Scientist: The target is an ester cyclase from a Chloroflexota bacterium: MAETVQERNIRLVAEDYYGRVFDQRDLKRAQTLFHEDFINRTHPDWGEVRGPAAIIGVVEMLHDGLSGLKTDIHVIMARDNQVMLWATQTGIHDRDGHIMGKAPDGQRWASKQAHLIAFNDEGQVVEHDAIRNDLISVSRQGEAV

The starting design is a minibinder of 63 residues: MERYRFLRERIDKGRRILEFEFDGYLVEVNLNGVSFEHEDFEDEEEFLEYAEFIVRKMVELLE

In silico complex, binder last:
């Protein structure tokens, strides 16, 4: 029995997007999973870079600051080529890198997140948006928290 | 509300996964991944009630 498009997309998000690209820093997989025209809408500055480089920058920032990066997906849902999920990313901020502008403090780091991820028909990621509790968007001209 | 239908429970790589159909979406809920380790929820039923709330909110964001 063949995998449905929804089952494929959930597997790609859980196993490849988060399990490999993010959690294992698998940058080679990022080059094949993400479309060359991929756009990350989470922050205006991140949308200026197209393609896998947009995600690779985020992955590298997280691993430069965190040991033990792990993404736990609590709920994931798909219809056609759209995927939405609720997840928590965790790690220890004990490396030298800054995470979202914050310096290392040696403590447990956790970020609650909701994501929208869109695929093309060939199983490549073409678009991403997210809300994260560790990020304040200044491009919306609102007050920083 | 009758917008969702339970499909099955399965084991995937040691994780207990509940599958639903909700408003045309395939939904997977990971029972092992979060709530009990962080003490955010008293039991599995409380977690599932919250997961249902989150699913409803995510669908509403698309409408």

Where do they meet?

Colleague: Mainly along the target's sheet. The binder's third strand pairs with it, with binder Leu26, Glu28 and Asn30 making backbone hydrogen bonds to target Ala78, Ile76 and His74. The binder's helix lies across target Met77, Met84 and Trp86, and binder Lys13 forms a salt bridge with target Glu15. All structures and binding outcomes here are computed, not measured.

Scientist: Rank Gly24Glu against the running best, our starting design. Which binds more strongly?

Colleague: The running best is predicted to be far stronger. Binder Gly24 sits in a loop, grazing target Ala78 and Arg79, and with glutamate the complex cannot be placed reliably. An acid near arginine sounds attractive, but this turn may need a backbone shape that glycine adopts most easily.

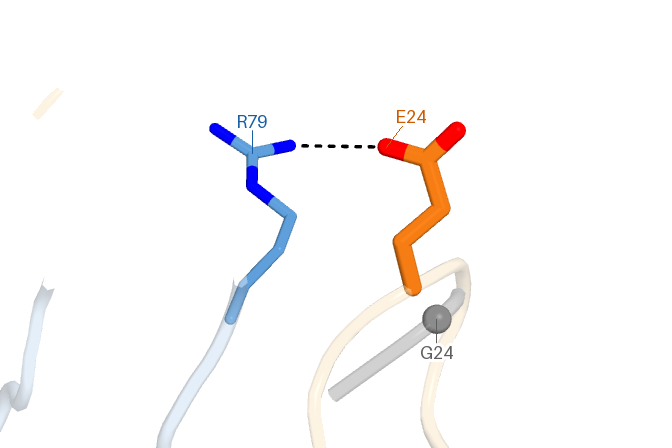
Gly24Glu near target Arg79, with the old side chain in gray, the new one in orange and target residues in blue. Here and below, any dashes link polar atoms that lie close in one sampled model; a bond that most other predictions lack is treated as absent in the text.

Scientist: Is Val59Tyr tolerated without loss of affinity?

Colleague: No, predicted affinity falls sharply. Val59, in the binder's helix, only brushes target Met77 and Met84, and tyrosine leaves no dependable binding arrangement. Light contact need not mean there is room for a ring.

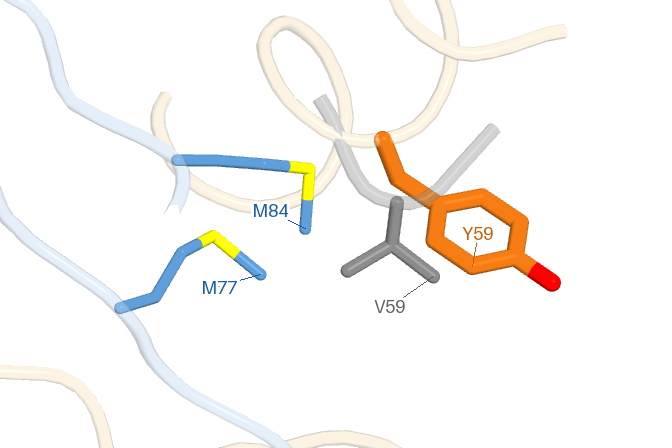
Val59Tyr beside target Met77 and Met84.

Scientist: Summarise the binding consequence of Phe53Tyr.

Colleague: Predicted binding is enhanced, and this variant becomes the running best. The edit adds a hydroxyl to a ring on the binder's helix. Neither residue touches the target consistently, so the contacts don't explain the gain.

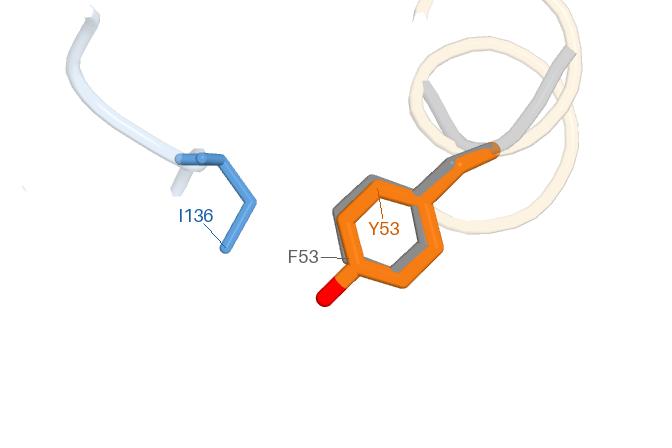
Phe53Tyr with target Ile136.

Scientist: Is binding impaired by Val59Ala?

Colleague: Yes, it is predicted to be impaired. Alanine gives up valine's light contact with target Met77 and Met84. Binder Asp12 also no longer sits near the like-charged target Glu15, but any relief seems insufficient. Since tyrosine fails too, valine may be about the size this gap accepts.

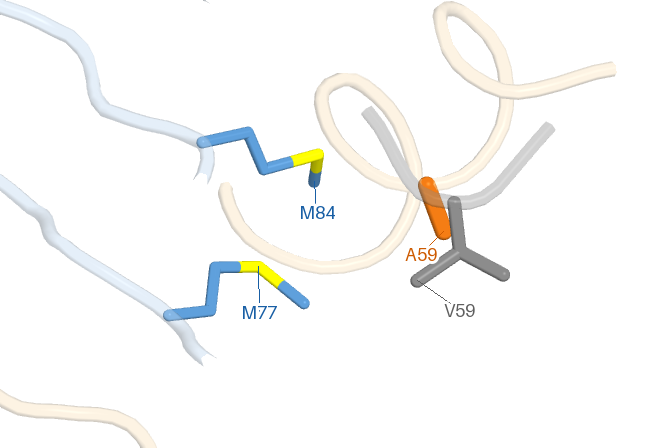
Val59Ala beside target Met77 and Met84.

Scientist: Is Tyr50Asn harmful or helpful?

Colleague: Very harmful, according to the prediction. Tyr50 on the binder's helix rests against target Trp86, whereas the short, polar asparagine makes no lasting contact. Binder Met58 picks up Trp86, but apparently cannot replace what tyrosine provides.

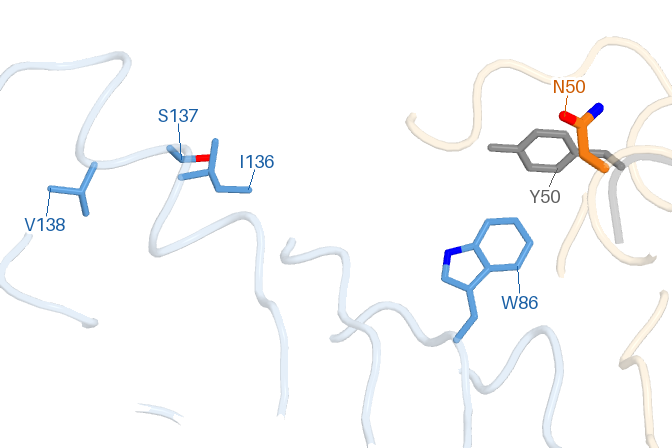
Tyr50Asn with target Trp86, Ile136, Ser137 and Val138.

Scientist: Which binds more strongly, the Val59Phe variant or the running best?

Colleague: The running best, by a wide predicted margin. Valine's slight contact with target Met77 and Met84 gives way to a complex with no trustworthy placement. Phenylalanine lacks tyrosine's hydroxyl and fares badly too, which points to the ring's bulk as the trouble.

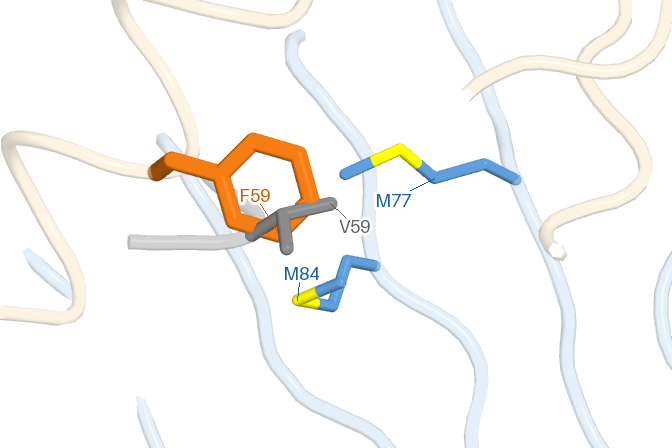
Val59Phe beside target Met77 and Met84.

Scientist: Is Glu28Trp tolerated?

Colleague: No, affinity is predicted to drop. Glu28, on the binder's pairing strand, leans on target Ile10 and bonds to the backbone of Ile76. Tryptophan keeps both and adds packing against Ile76, but binder Asn30 loses its hydrogen bond to the backbone of target Ile73. Perhaps the large ring disturbs the strand further along.

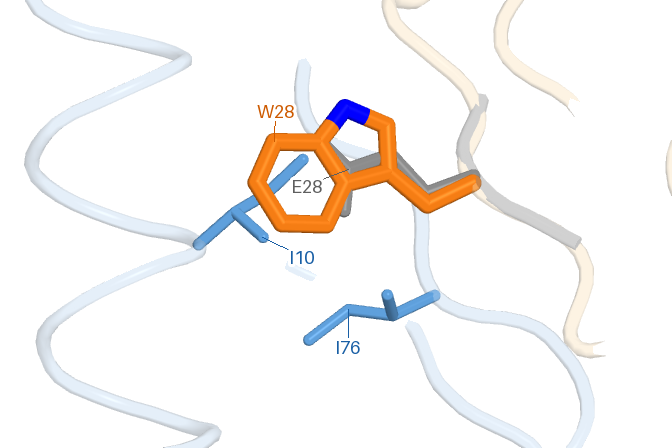
Glu28Trp against target Ile10 and Ile76.

Scientist: What does Ser35Glu do to binding?

Colleague: It reduces predicted binding. This binder loop position has no persistent target contact with either side chain. Binder Met58 gains contact with target Trp86, which leaves the loss unexplained.

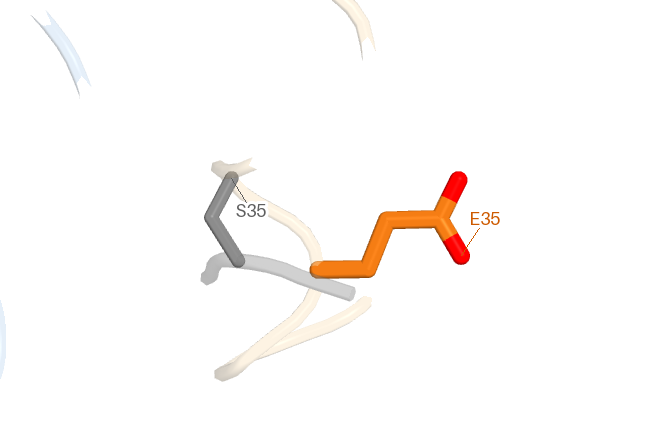
Ser35Glu, with the old binder laid onto the new pose and no target residue near enough to draw.

Scientist: Does Glu28Leu impair binding?

Colleague: No, predicted binding is preserved, though with no gain the running best stays. Leucine, like glutamate, contacts target Ile10 and keeps the backbone bond to Ile76, so the charge seems dispensable. Elsewhere, binder Tyr25 gains a hydrogen bond to target Arg79, binder Met58 reaches target Trp86, and close approaches between like charges disappear, all without a net benefit.

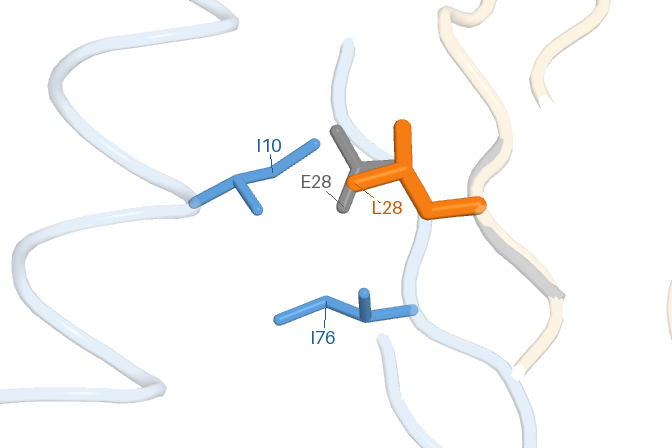
Glu28Leu against target Ile10 and Ile76.

Scientist: Does Tyr50Phe help or harm?

Colleague: It harms predicted binding severely. Tyrosine at this binder position lies against target Trp86, but with phenylalanine no reliable complex emerges. Together with the asparagine result, that suggests both ring and hydroxyl matter, although the contacts reveal no partner for the hydroxyl.

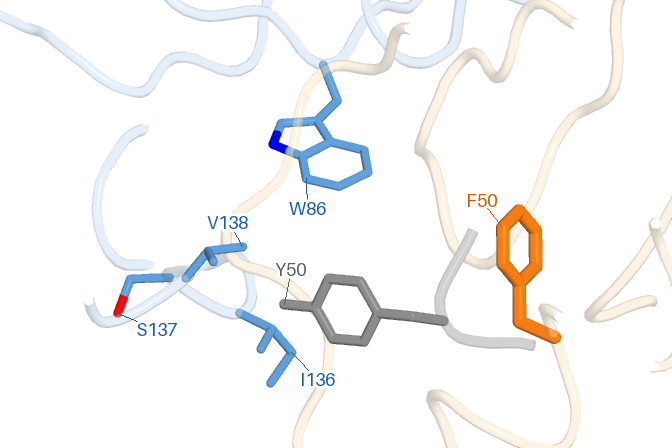
Tyr50Phe, with the variant laid onto the earlier design's pose, near target Trp86, Ile136, Ser137 and Val138.

Scientist: How does Asn30Trp rank against the running best?

Colleague: The variant appears stronger in the prediction and becomes the running best. Asn30, on the binder's pairing strand, touches target His74 and hydrogen-bonds to the backbone of Ile73. Tryptophan gives up that side-chain bond, keeps the backbone pairing with His74, and spreads over target Ala14, Ile73, His74 and Ile76. Covering this largely nonpolar patch between the target's helix and sheet probably outweighs the lost bond. Contact with target Val75 also passes from binder Val29 to Met58.

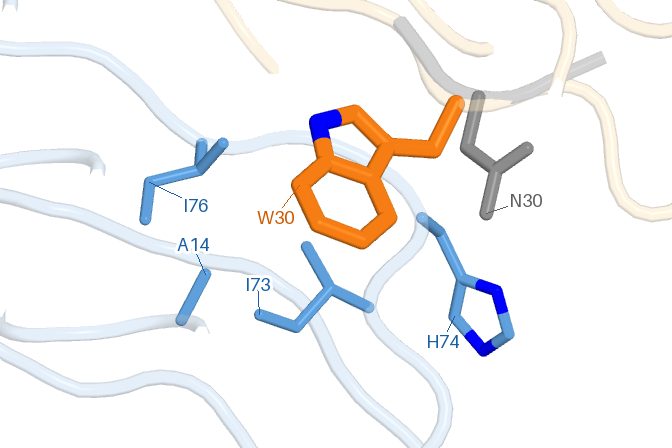
Asn30Trp among target Ala14, Ile73, His74 and Ile76.

Scientist: Is Asp40Ser tolerated without loss of affinity?

Colleague: Yes, predicted affinity is about unchanged, and the edit is not kept. Neither residue in this binder loop holds on to the target. Binder Glu37 gains a salt bridge with target Arg108, while binder Trp30 and Met58 lose packing against target His74 and Val75 respectively. Those shifts may cancel.

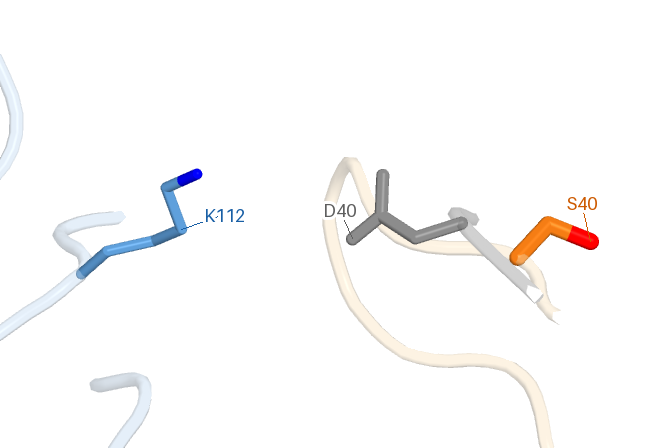
Asp40Ser near target Lys112.

Scientist: Summarise the consequence of Val59Phe now that the binder carries Trp30.

Colleague: Predicted binding is greatly reduced. This time the phenylalanine can be placed, lying against target Met77, but valine's slight contact with Met84 is gone. Reaching the target does not guarantee a fit, and the ring may keep the binder's helix from seating well.

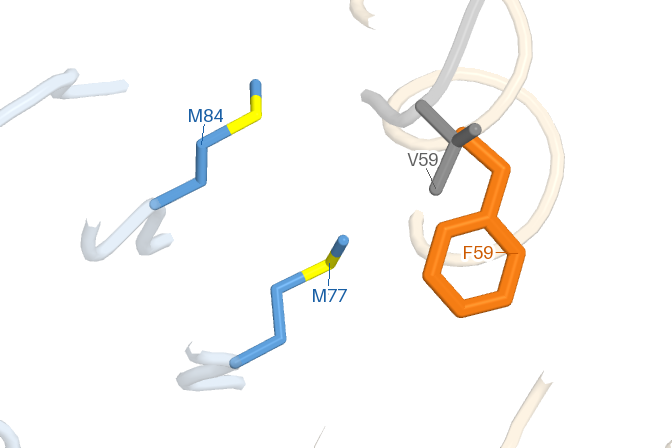
Val59Phe, in the Trp30 design, beside target Met77 and Met84.

Scientist: Is binding impaired by Glu28Asn?

Colleague: Yes, the prediction shows a loss. Asparagine keeps the backbone bond to target Ile76 but no longer reaches Ile10. Binder Met58 also loses target Val75 and Leu85, while binder Phe41 gains target Trp86. With leucine tolerated and tryptophan not, position 28 seems to need a medium-sized side chain with enough hydrocarbon to meet Ile10.

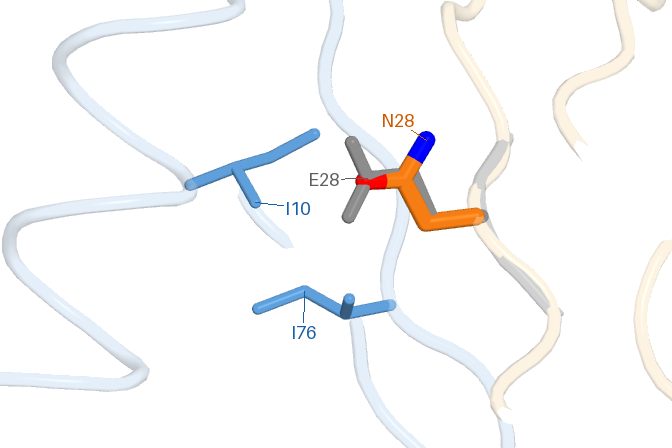
Glu28Asn near target Ile10 and Ile76.

Scientist: Is Val55Ile harmful or helpful?

Colleague: Harmful, the prediction suggests. Val55 in the binder's helix sits against target Met77, and isoleucine keeps that contact while adding Val75. The contacts alone don't account for the loss, though an extra carbon could crowd an already snug spot.

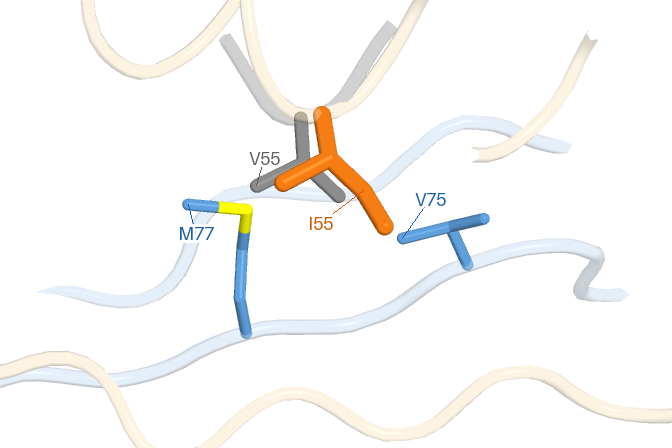
Val55Ile against target Val75 and Met77.

Scientist: Rank Phe36Tyr against the running best. Which is stronger?

Colleague: Neither; their predicted binding looks equivalent, so phenylalanine stays. In this comparison neither ring in the binder's loop makes steady target contact, and the hydroxyl finds no partner there. Binder Met58 loses target Val75 and Leu85 with no evident cost.

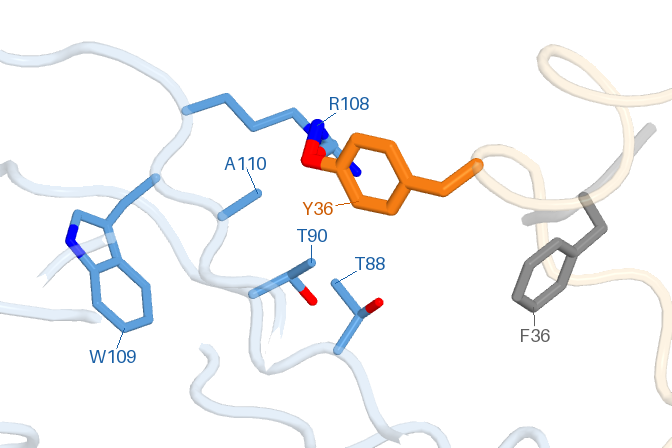
Phe36Tyr, with the old binder laid onto the new pose, near target Thr88, Thr90, Arg108, Trp109 and Ala110.

Scientist: Is Asn32Gln tolerated?

Colleague: Yes, with predicted affinity about the same, and the running best stands. Asn32, in the loop after the binder's pairing strand, hydrogen-bonds to the backbone of target Ile73. The longer glutamine keeps that bond and also touches target Asp72. Either amide seems to serve.

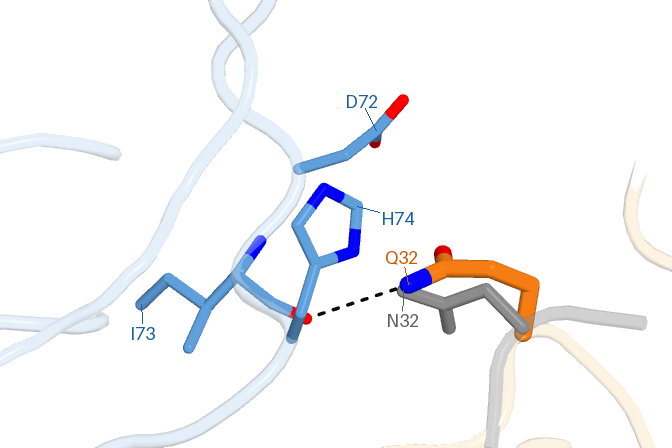
Asn32Gln beside target Asp72, Ile73 and His74.

Scientist: What is the binding consequence of Leu62Phe?

Colleague: Enhanced binding is predicted, making this the running best. Leu62, at the end of the binder's helix, contacts target Gln82 and Met84. Phenylalanine leaves Gln82, keeps Met84, and reaches Ala114, His115, Leu116, Asp129 and Ala130. The flat ring probably fills a stretch of sheet that leucine leaves uncovered.

Other shifts may contribute. Binder Met58 trades target Val75 for Trp86 and Ala114, binder Glu37 forms a salt bridge with target Arg108, and binder Asp12 no longer crowds target Glu15. Binder Trp30 loses its packing against target His74.

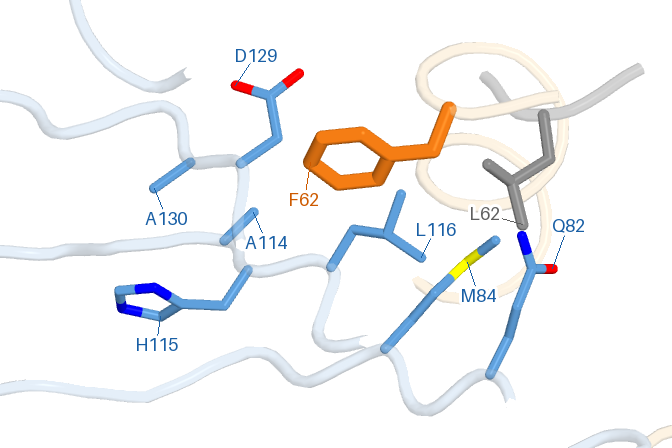
Leu62Phe among target Gln82, Met84, Ala114, His115, Leu116, Asp129 and Ala130.

Scientist: Does Phe47Leu impair binding?

Colleague: Yes, predicted binding is heavily impaired. Phe47 in the binder's helix rests against target Trp86, and leucine fails to hold that contact. Binder Tyr50 loses Trp86 too, and the salt bridges from binder Glu37 and Glu63 to target Arg108 and Arg79 disappear. Binder Leu26 and Ile54 pick up target Glu7 and Val75, while binder Asp12 again nears target Glu15. Such widespread change suggests that the ring helps position the whole helix.

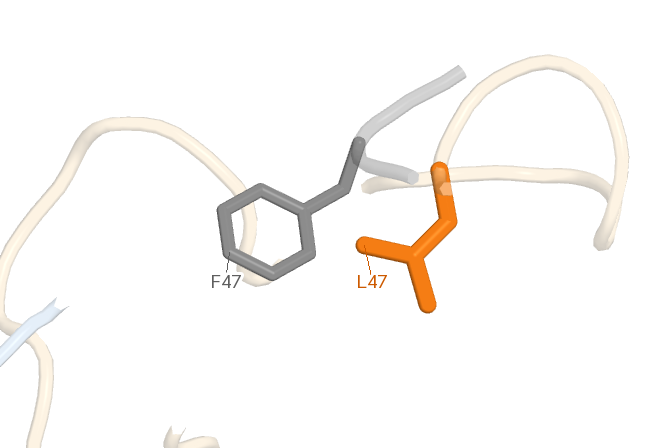
Phe47Leu, with the old binder laid onto the new pose and no target residue close enough to show.

Scientist: Which design is best overall?

Colleague: The one carrying Phe53Tyr, Asn30Trp and Leu62Phe. It is predicted to bind far better than the start, and its interface is modelled with confidence.

Its sequence is: MERYRFLRERIDKGRRILEFEFDGYLVEVWLNGVSFEHEDFEDEEEFLEYAEYIVRKMVELFE

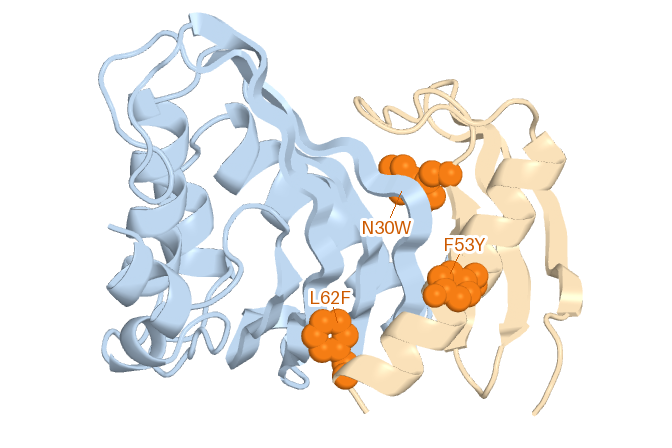
The whole final complex, with the target in pale blue, the binder in pale orange and side chains that differ from the start as orange spheres.

Scientist: So what does this target want from a binder?

Colleague: The predictions favor a strand paired with target His74, Ile76 and Ala78, beside a helix that covers the sheet with nonpolar side chains. On the binder's strand, they favor tryptophan at 30 over target Ala14, Ile73 and Ile76, and glutamate or leucine at 28 against Ile10. On the helix, they favor Phe47 and Tyr50 against target Trp86, valines at 55 and 59 near Met77, and phenylalanine at 62 reaching from Met84 toward Ala114 and Leu116. Tyrosine at 53 is also preferred, for no visible reason.

Binder Tyr25, Leu26, Val27, Ile54 and Met58 add nonpolar contact, and binder Lys13, Glu37, Glu39 and Glu63 form salt bridges with target Glu15, Arg108, Lys112 and Arg79, though no variant tests these residues directly.

The predictions disfavor rings or alanine at binder position 59, isoleucine at 55, tryptophan or asparagine at 28, glutamate at 24 or 35, and even conservative replacements of Phe47 or Tyr50. They favor added bulk where there appears to be open surface to cover, as at 30 and 62, while extra contact at 28 or 55 comes with weaker predicted binding.